# Nanobody edits against a SAM-dependent methyltransferase

The target was a Lactobacillales SAM-dependent methyltransferase related to tRNA (uracil-5-)-methyltransferase, possibly a single domain of it.

Target sequence: MDISGDEDLIDAYCGVGTIGFAFAKKVKSVRGMDIIPEAIEDAKANAKRMGLSNTHYEAGKAEEIIPKWYQEGYRADALVVDPPRTGLDEKLLKTILDYKPAKMVYVSCNVSTLARDLVELSKAYKVEYIQSVDMFPHTARTEAVVKLSKK

Starting nanobody, numbered sequentially along the chain: DVQLVESGGGLVQPGGSLRLSCAASGRTSSIYFTGWFRQAPGKAREFVVAIIRSGLTVDAVSLEGRFTISRDNAKNTVYLQINSLRPEDTAVYYCASTRRSGIPIGEIQEAMDYWGQGTLVTVSS

Folding the sequences together gives this model.
Amino acid sequence: MDISGDEDLIDAYCGVGTIGFAFAKKVKSVRGMDIIPEAIEDAKANAKRMGLSNTHYEAGKAEEIIPKWYQEGYRADALVVDPPRTGLDEKLLKTILDYKPAKMVYVSCNVSTLARDLVELSKAYKVEYIQSVDMFPHTARTEAVVKLSKK
Amino acid sequence: DVQLVESGGGLVQPGGSLRLSCAASGRTSSIYFTGWFRQAPGKAREFVVAIIRSGLTVDAVSLEGRFTISRDNAKNTVYLQINSLRPEDTAVYYCASTRRSGIPIGEIQEAMDYWGQGTLVTVSS
């Protein structure tokens, strides 16, 4: 991932915050959201434990929170998504295409839903980088990381 | 190491279809990307389509989805299906692969470790 240190990053459906924490010391700010309130409370506790002062977490739906943050003047230079096996929610996908963060990273555990979502994302984004990640030989769990940039 | 052998090229009529094969041999277990490239007479070699180990495919936008890659792991073979052939598709088609787990798409040709010798596809005018 190409970062300059001045980026505002959104970690969509962040869970307990793990991905956002990996970037927090390298970016200007990280905001995360997840629909599961308990995950957000864990993310806040983890950020405090790590001494991070540039993080913000809210419980809620990404398609409601992202527009709210944009109205408040927070604009994502980068968006990270790590969706479940069913892929990107249709409302989140529409939100991404409406607000068009400059860069996007899609972490996928399901190649079929990744491929489906890339068809829609390609309307506004081009693929810059692909990484194949094999978790274990002889398992069904495989992952891909795709970096996208706005056209 | 890894050896790649293309086959299936030949003369076809416009509007026709062709399936190319890329048979891999040697130490193929750590190959993460396999792709097809082509070089028309007098032109630079260009990326056509690739498949990563997990099954995701990436194609060049300018080819309008007429090119489909697939893989048969039991035969260590990757296929390129070319549909709705046009005279401008006339080229030598190359199979290439890499052990790199991540590839910048703008440099995908430079990232390839192994190359086949190519198979000629001629689309009559």

All structures and binding effects described here were predicted by computation, and none was measured.

## V to M at position 58

In the binder's CDR2, V58 rested against I130 on a strand of the target. The candidate with M was far inferior to the starting design by the score and was dropped. It could not be placed reliably on the target, perhaps because flexible methionine gave this contact less definition than valine.

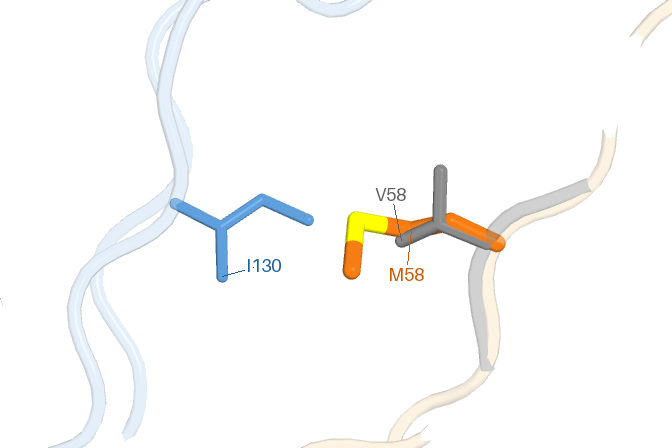
V to M at position 58 near target I130, overlaid on the earlier pose, with the old side chain gray, the new one orange and target residues blue. In every panel, a dashed line is a polar contact in that particular model; a bond that most other predictions lack is treated as absent in the text.

## R to F at position 53

Binder R53, in CDR2, formed a salt bridge with D134 in a target loop. With F, the model rated binding more likely, and this candidate became the current lead. F53 only grazed target residues S132 to M135, but binder Y32 gained packing against D134. The salt bridge appeared dispensable, and the benefit may have been indirect.

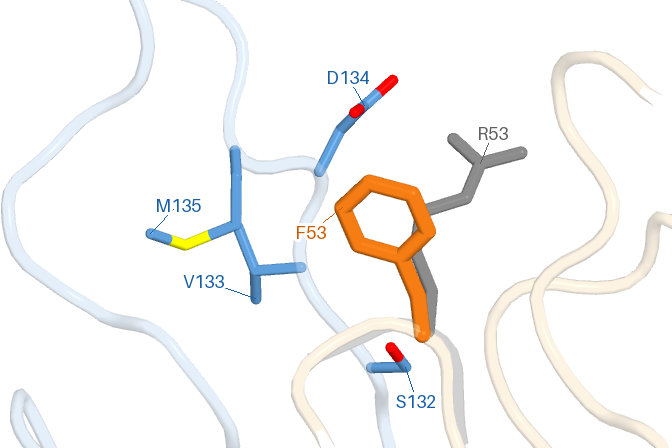
R to F at position 53, with target S132, V133, D134 and M135.

## Y to K at position 32

Y32 in the binder's CDR1 lay against target S132 and D134 and hydrogen-bonded to D134. Lysine was inferior by the score and was not kept. K32 made a salt bridge with D134, while binder I52 lost target S132 and binder L56 traded target L118 for I130. The charge pair apparently did not offset the altered packing in this design.

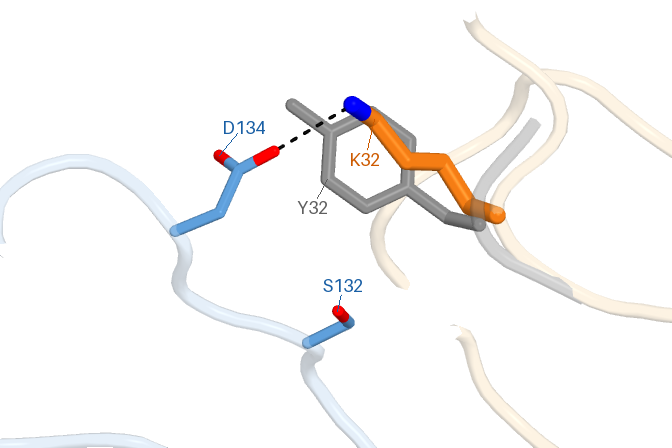
Y to K at position 32, with target S132 and D134.

## I to L at position 105

In CDR3, binder I105 packed against target V127, E128 and I130 and shared a backbone hydrogen bond with E128. The L candidate was much less likely to bind, by the model, and was discarded. No dependable pose emerged. Leucine has the same size, so isoleucine's branching next to the backbone, which favors strand conformations, may have mattered.

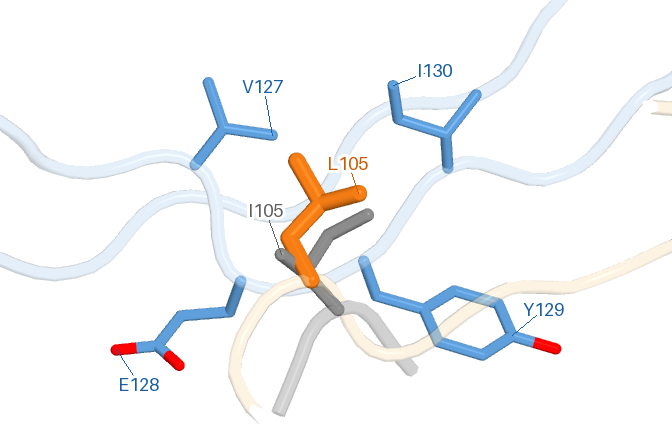
I to L at position 105, with target V127, E128, Y129 and I130.

## F to L at position 33

The ring of binder F33, in CDR1, contacted target I130 and S132. By the score, L was far inferior, leaving the current lead in place. The binding pose became uncertain, suggesting that a smaller aliphatic group could not replace the broad aromatic surface.

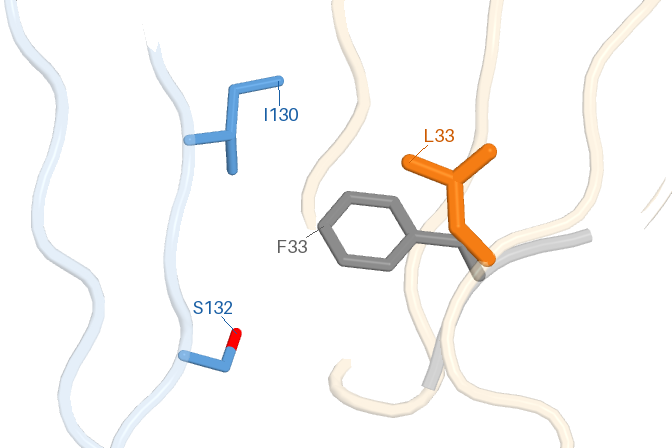
F to L at position 33, with target I130 and S132.

## S to F at position 101

Binder S101, in CDR3, hydrogen-bonded to target Q131 through both side chain and backbone, and paired with the backbone of S132. The model made the F candidate far less likely to bind, and it was rejected. It had no trustworthy pose. Removing the hydroxyl probably hurt, and the ring may also have crowded the paired backbones.

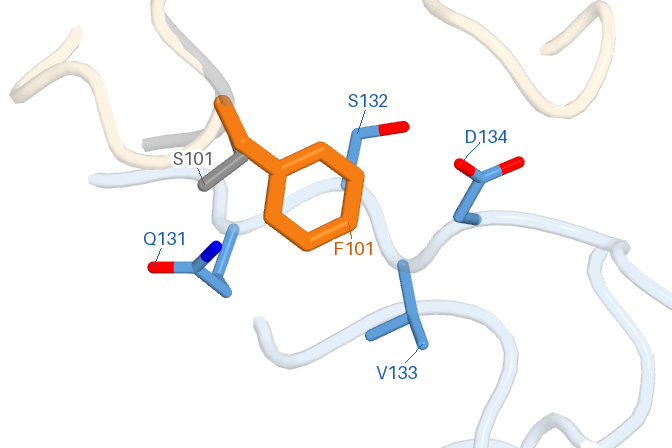
S to F at position 101, overlaid on the earlier pose, with target Q131, S132, V133 and D134.

## V to F at position 58

Binder V58 still touched target I130. The F candidate was comparable to the current lead by the score and was not adopted. F58 kept the I130 contact, while binder Y32 lost its packing on target D134. There seemed to be room for a rigid ring, so bulk alone was unlikely to explain the methionine result.

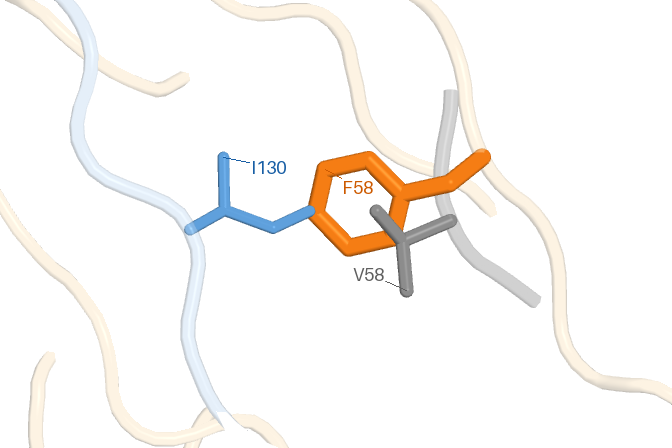
V to F at position 58, with target I130.

## S to A at position 54

Binder S54, in CDR2, sat against V111 on a target helix. Alanine proved superior by the score and entered the current lead. A54 retained that contact, and its methyl group plausibly suited the nonpolar valine better than a hydroxyl did.

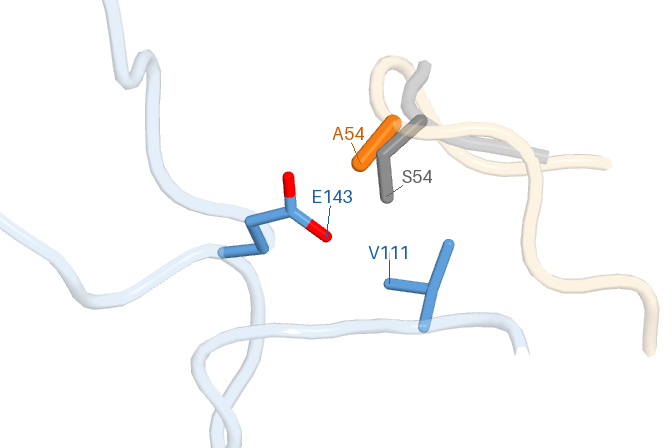
S to A at position 54, with target V111 and E143.

## Y to N at position 32

In the current lead, binder Y32 packed against target S132. With N, binding was about equally likely, by the model, so Y stayed. N32 touched the same serine, suggesting that this contact did not require a ring.

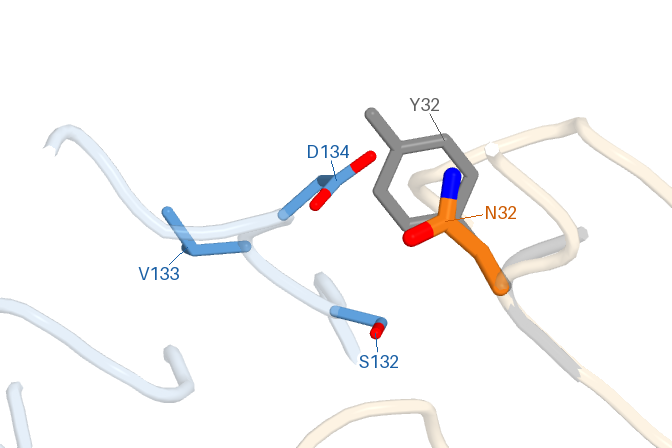
Y to N at position 32, with target S132, V133 and D134.

## P to Y at position 104

P104 in the binder's CDR3 leaned on target Y129. The Y candidate was more likely to bind, by the model, and took over as the current lead. Y104 also packed on Y129, and binder I52 gained contact with target I130. Tyrosine may have offered its aromatic partner more surface, or allowed a more extended backbone than proline.

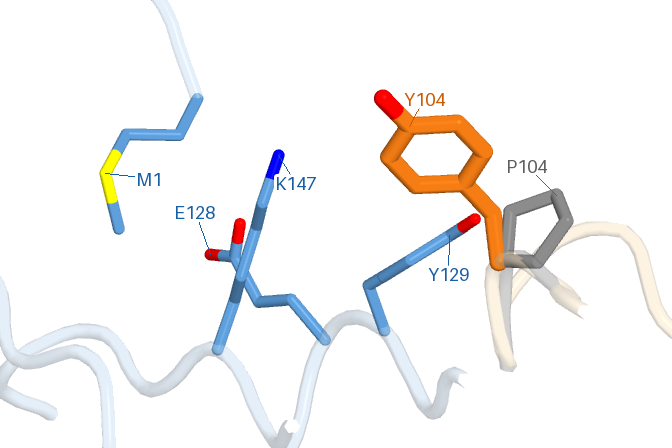
P to Y at position 104, with target M1, E128, Y129 and K147.

## V to F at position 58 and G to S at position 106

Binder V58 contacted target I130, whereas G106 in CDR3 had no consistent partner. Together, the edits were superior by the score, and both joined the current lead. F58 stayed on I130, and S106 likewise made no lasting contact. Binder F53 gained a backbone hydrogen bond to target S132, binder A54 reached target E143, and binder I52 left I130. Neither edit could be credited alone: F58 had been neutral in an earlier design, and S106 was not tested separately.

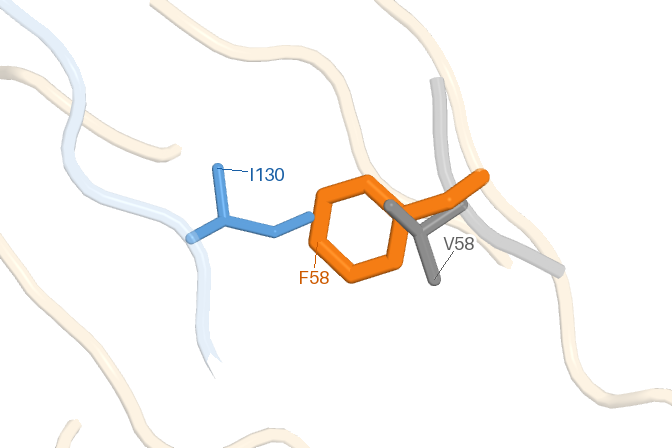
V to F at position 58, with target I130.

## Y to K at position 32, with A54, F58, Y104 and S106

Binder Y32 now packed against target S132 and D134. The score placed the K candidate roughly level with the current lead, which was retained. K32 made a backbone hydrogen bond to S132 but no salt bridge. Binder L56 gained target I130, and binder S101 lost its hydrogen bonding to target Q131. The effect of lysine seemed to depend on the surrounding design.

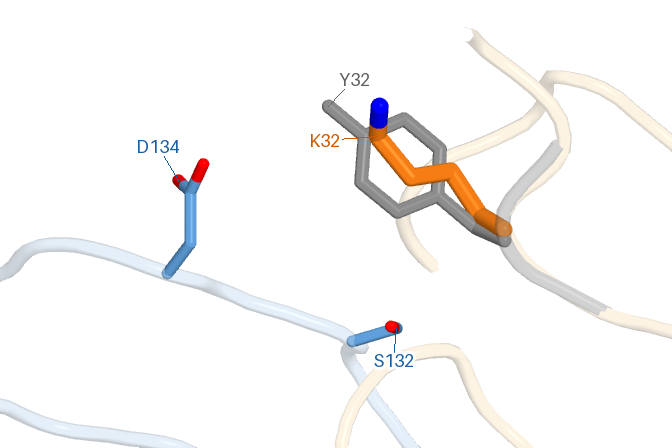
Y to K at position 32, with target S132 and D134.

## F to R at position 53

Binder F53 packed on target D134 and made a backbone hydrogen bond to S132. Restoring R left the modelled likelihood of binding about unchanged, and F was kept. R53 merely brushed S132 and did not recover its salt bridge. Binder A54 took over the hydrogen bond, and binder I52 and L56 gained target I130. Packing was lost between binder Y32, F33 and A54 and target D134, S132 and V111, respectively. These shifts may have balanced out.

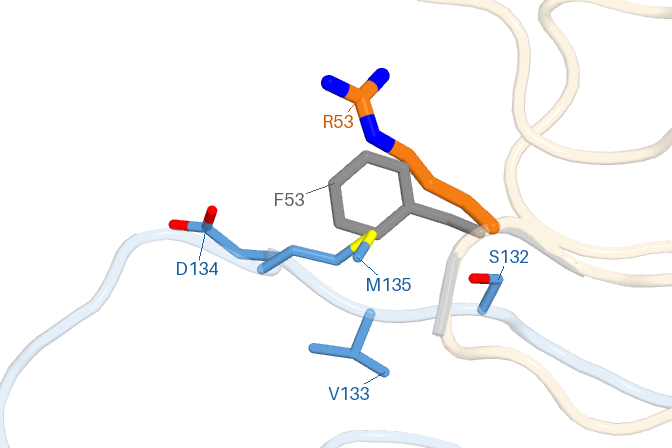
F to R at position 53, with target S132, V133, D134 and M135.

## F to I at position 33

Binder F33 continued to cover target I130 and S132. Isoleucine was far inferior by the score and was set aside. I33 held no stable contact with the target, although binder I52 picked up I130. As with leucine, hydrophobicity without the ring's reach appeared insufficient.

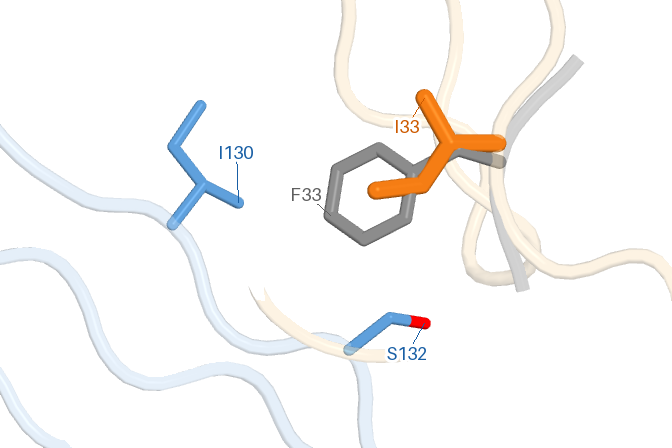
F to I at position 33, with target I130 and S132.

## I to V at position 52

In CDR2, binder I52 packed against target S132. By the model, the V candidate was much less likely to bind, so I remained. V52 scarcely reached target I130. Binder F33 lost S132, and binder F53 lost its contacts with S132 and D134. Isoleucine's extra carbon probably helped seat the neighboring residues.

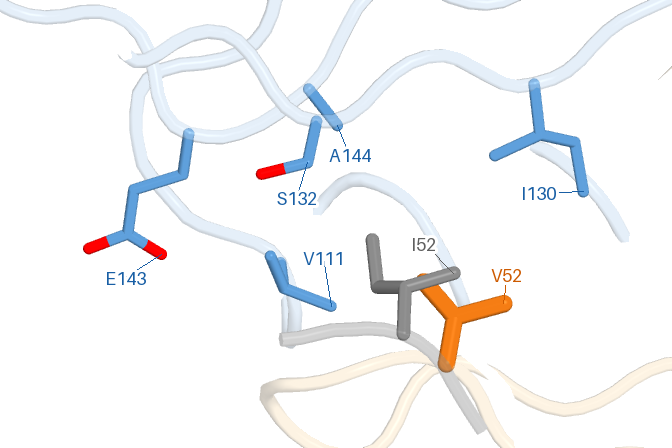
I to V at position 52, with target V111, I130, S132, E143 and A144.

## L to D at position 56

Binder L56, in CDR2, nestled against the helical target residues V111, L114 and A115. The D candidate was far inferior by the score and was not carried forward. Its position on the target was unresolved. Burying a carboxylate against this nonpolar patch would probably cost hydration without providing a charged partner.

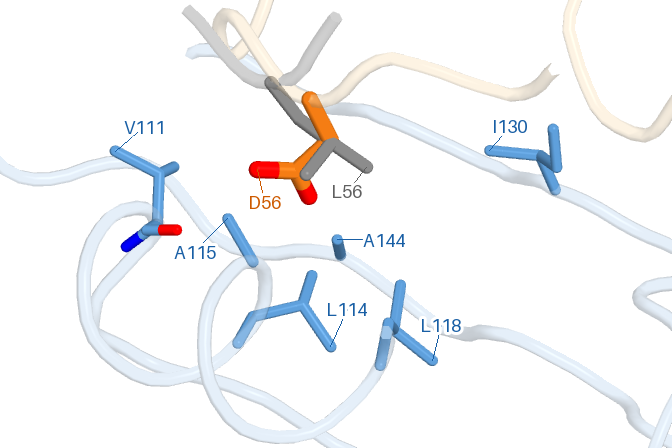
L to D at position 56, with target V111, L114, A115, L118, I130 and A144.

## G to H at position 102 and I to R at position 105

In CDR3, binder G102 lightly touched target Y129, I130 and Q131, while I105 packed on V127, E128 and I130 and paired with the E128 backbone. The combination was far less likely to bind, by the model, and the current lead stood. No reliable pose was found. Histidine may have crowded the strand, or arginine may have disrupted the nonpolar packing, but their effects could not be separated.

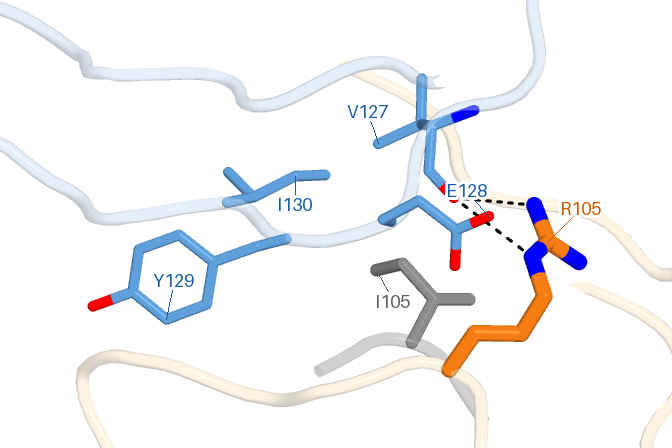
I to R at position 105, with target V127, E128, Y129 and I130.

## S to A at position 101

Binder S101 hydrogen-bonded to target Q131 through side chain and backbone, and to the S132 backbone. The score showed A to be far inferior, and S was retained. A101 kept the backbone bonds but lost the side-chain bond, and the pose moved. Binder F33 came off target I130 and S132, and binder Y32 off D134, while binder F53 and F58 gained target V111 and V127, respectively. Since alanine adds no bulk, the hydroxyl probably helped hold the pose.

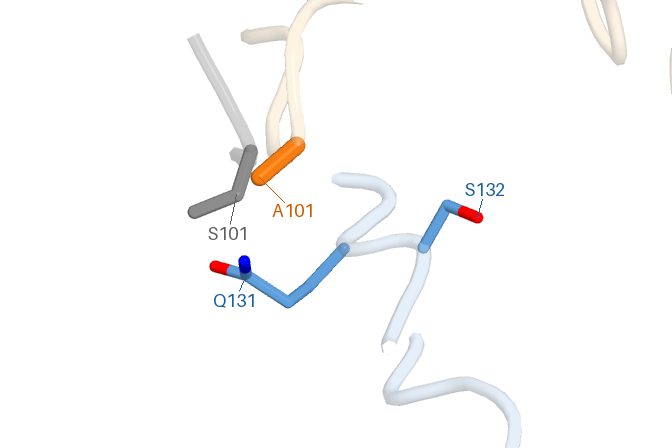
S to A at position 101, with target Q131 and S132.

## Resulting design

The best design carried R to F at position 53, S to A at 54, V to F at 58, P to Y at 104 and G to S at 106. It was far superior to the starting nanobody by the score, and its interface was predicted with confidence.

Final sequence: DVQLVESGGGLVQPGGSLRLSCAASGRTSSIYFTGWFRQAPGKAREFVVAIIFAGLTFDAVSLEGRFTISRDNAKNTVYLQINSLRPEDTAVYYCASTRRSGIYISEIQEAMDYWGQGTLVTVSS

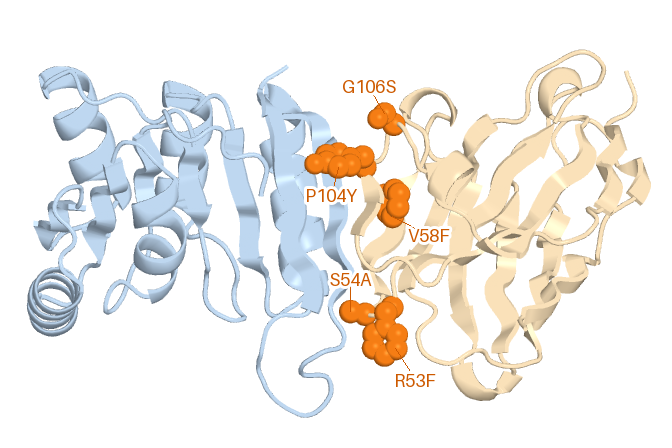
The whole final complex, with the target pale blue, the binder pale orange and side chains that differ from the start as orange spheres.

## What the predictions favor

The predictions favored a CDR3 running along the target strand, with binder S101, I103 and I105 pairing with the backbones of target S132, I130 and E128. Binder position 101 called for serine's small hydroxyl beside target Q131, position 105 for isoleucine, and position 104 for tyrosine over proline against target Y129.

Around target I130 and S132, the model preferred a ring at binder position 33 and isoleucine at 52, with valine or phenylalanine at 58. The helical patch at target V111, L114 and A115 suited nonpolar binder residues, namely alanine at 54 and leucine at 56. Binder positions 32 and 53 were more tolerant, and salt bridges to target D134 brought no predicted advantage.

The edits to avoid, by the model, were smaller aliphatic residues at binder positions 33 and 52, aspartate at 56, methionine at 58, loss of the hydroxyl at 101, leucine at 105, and histidine at 102 combined with arginine at 105.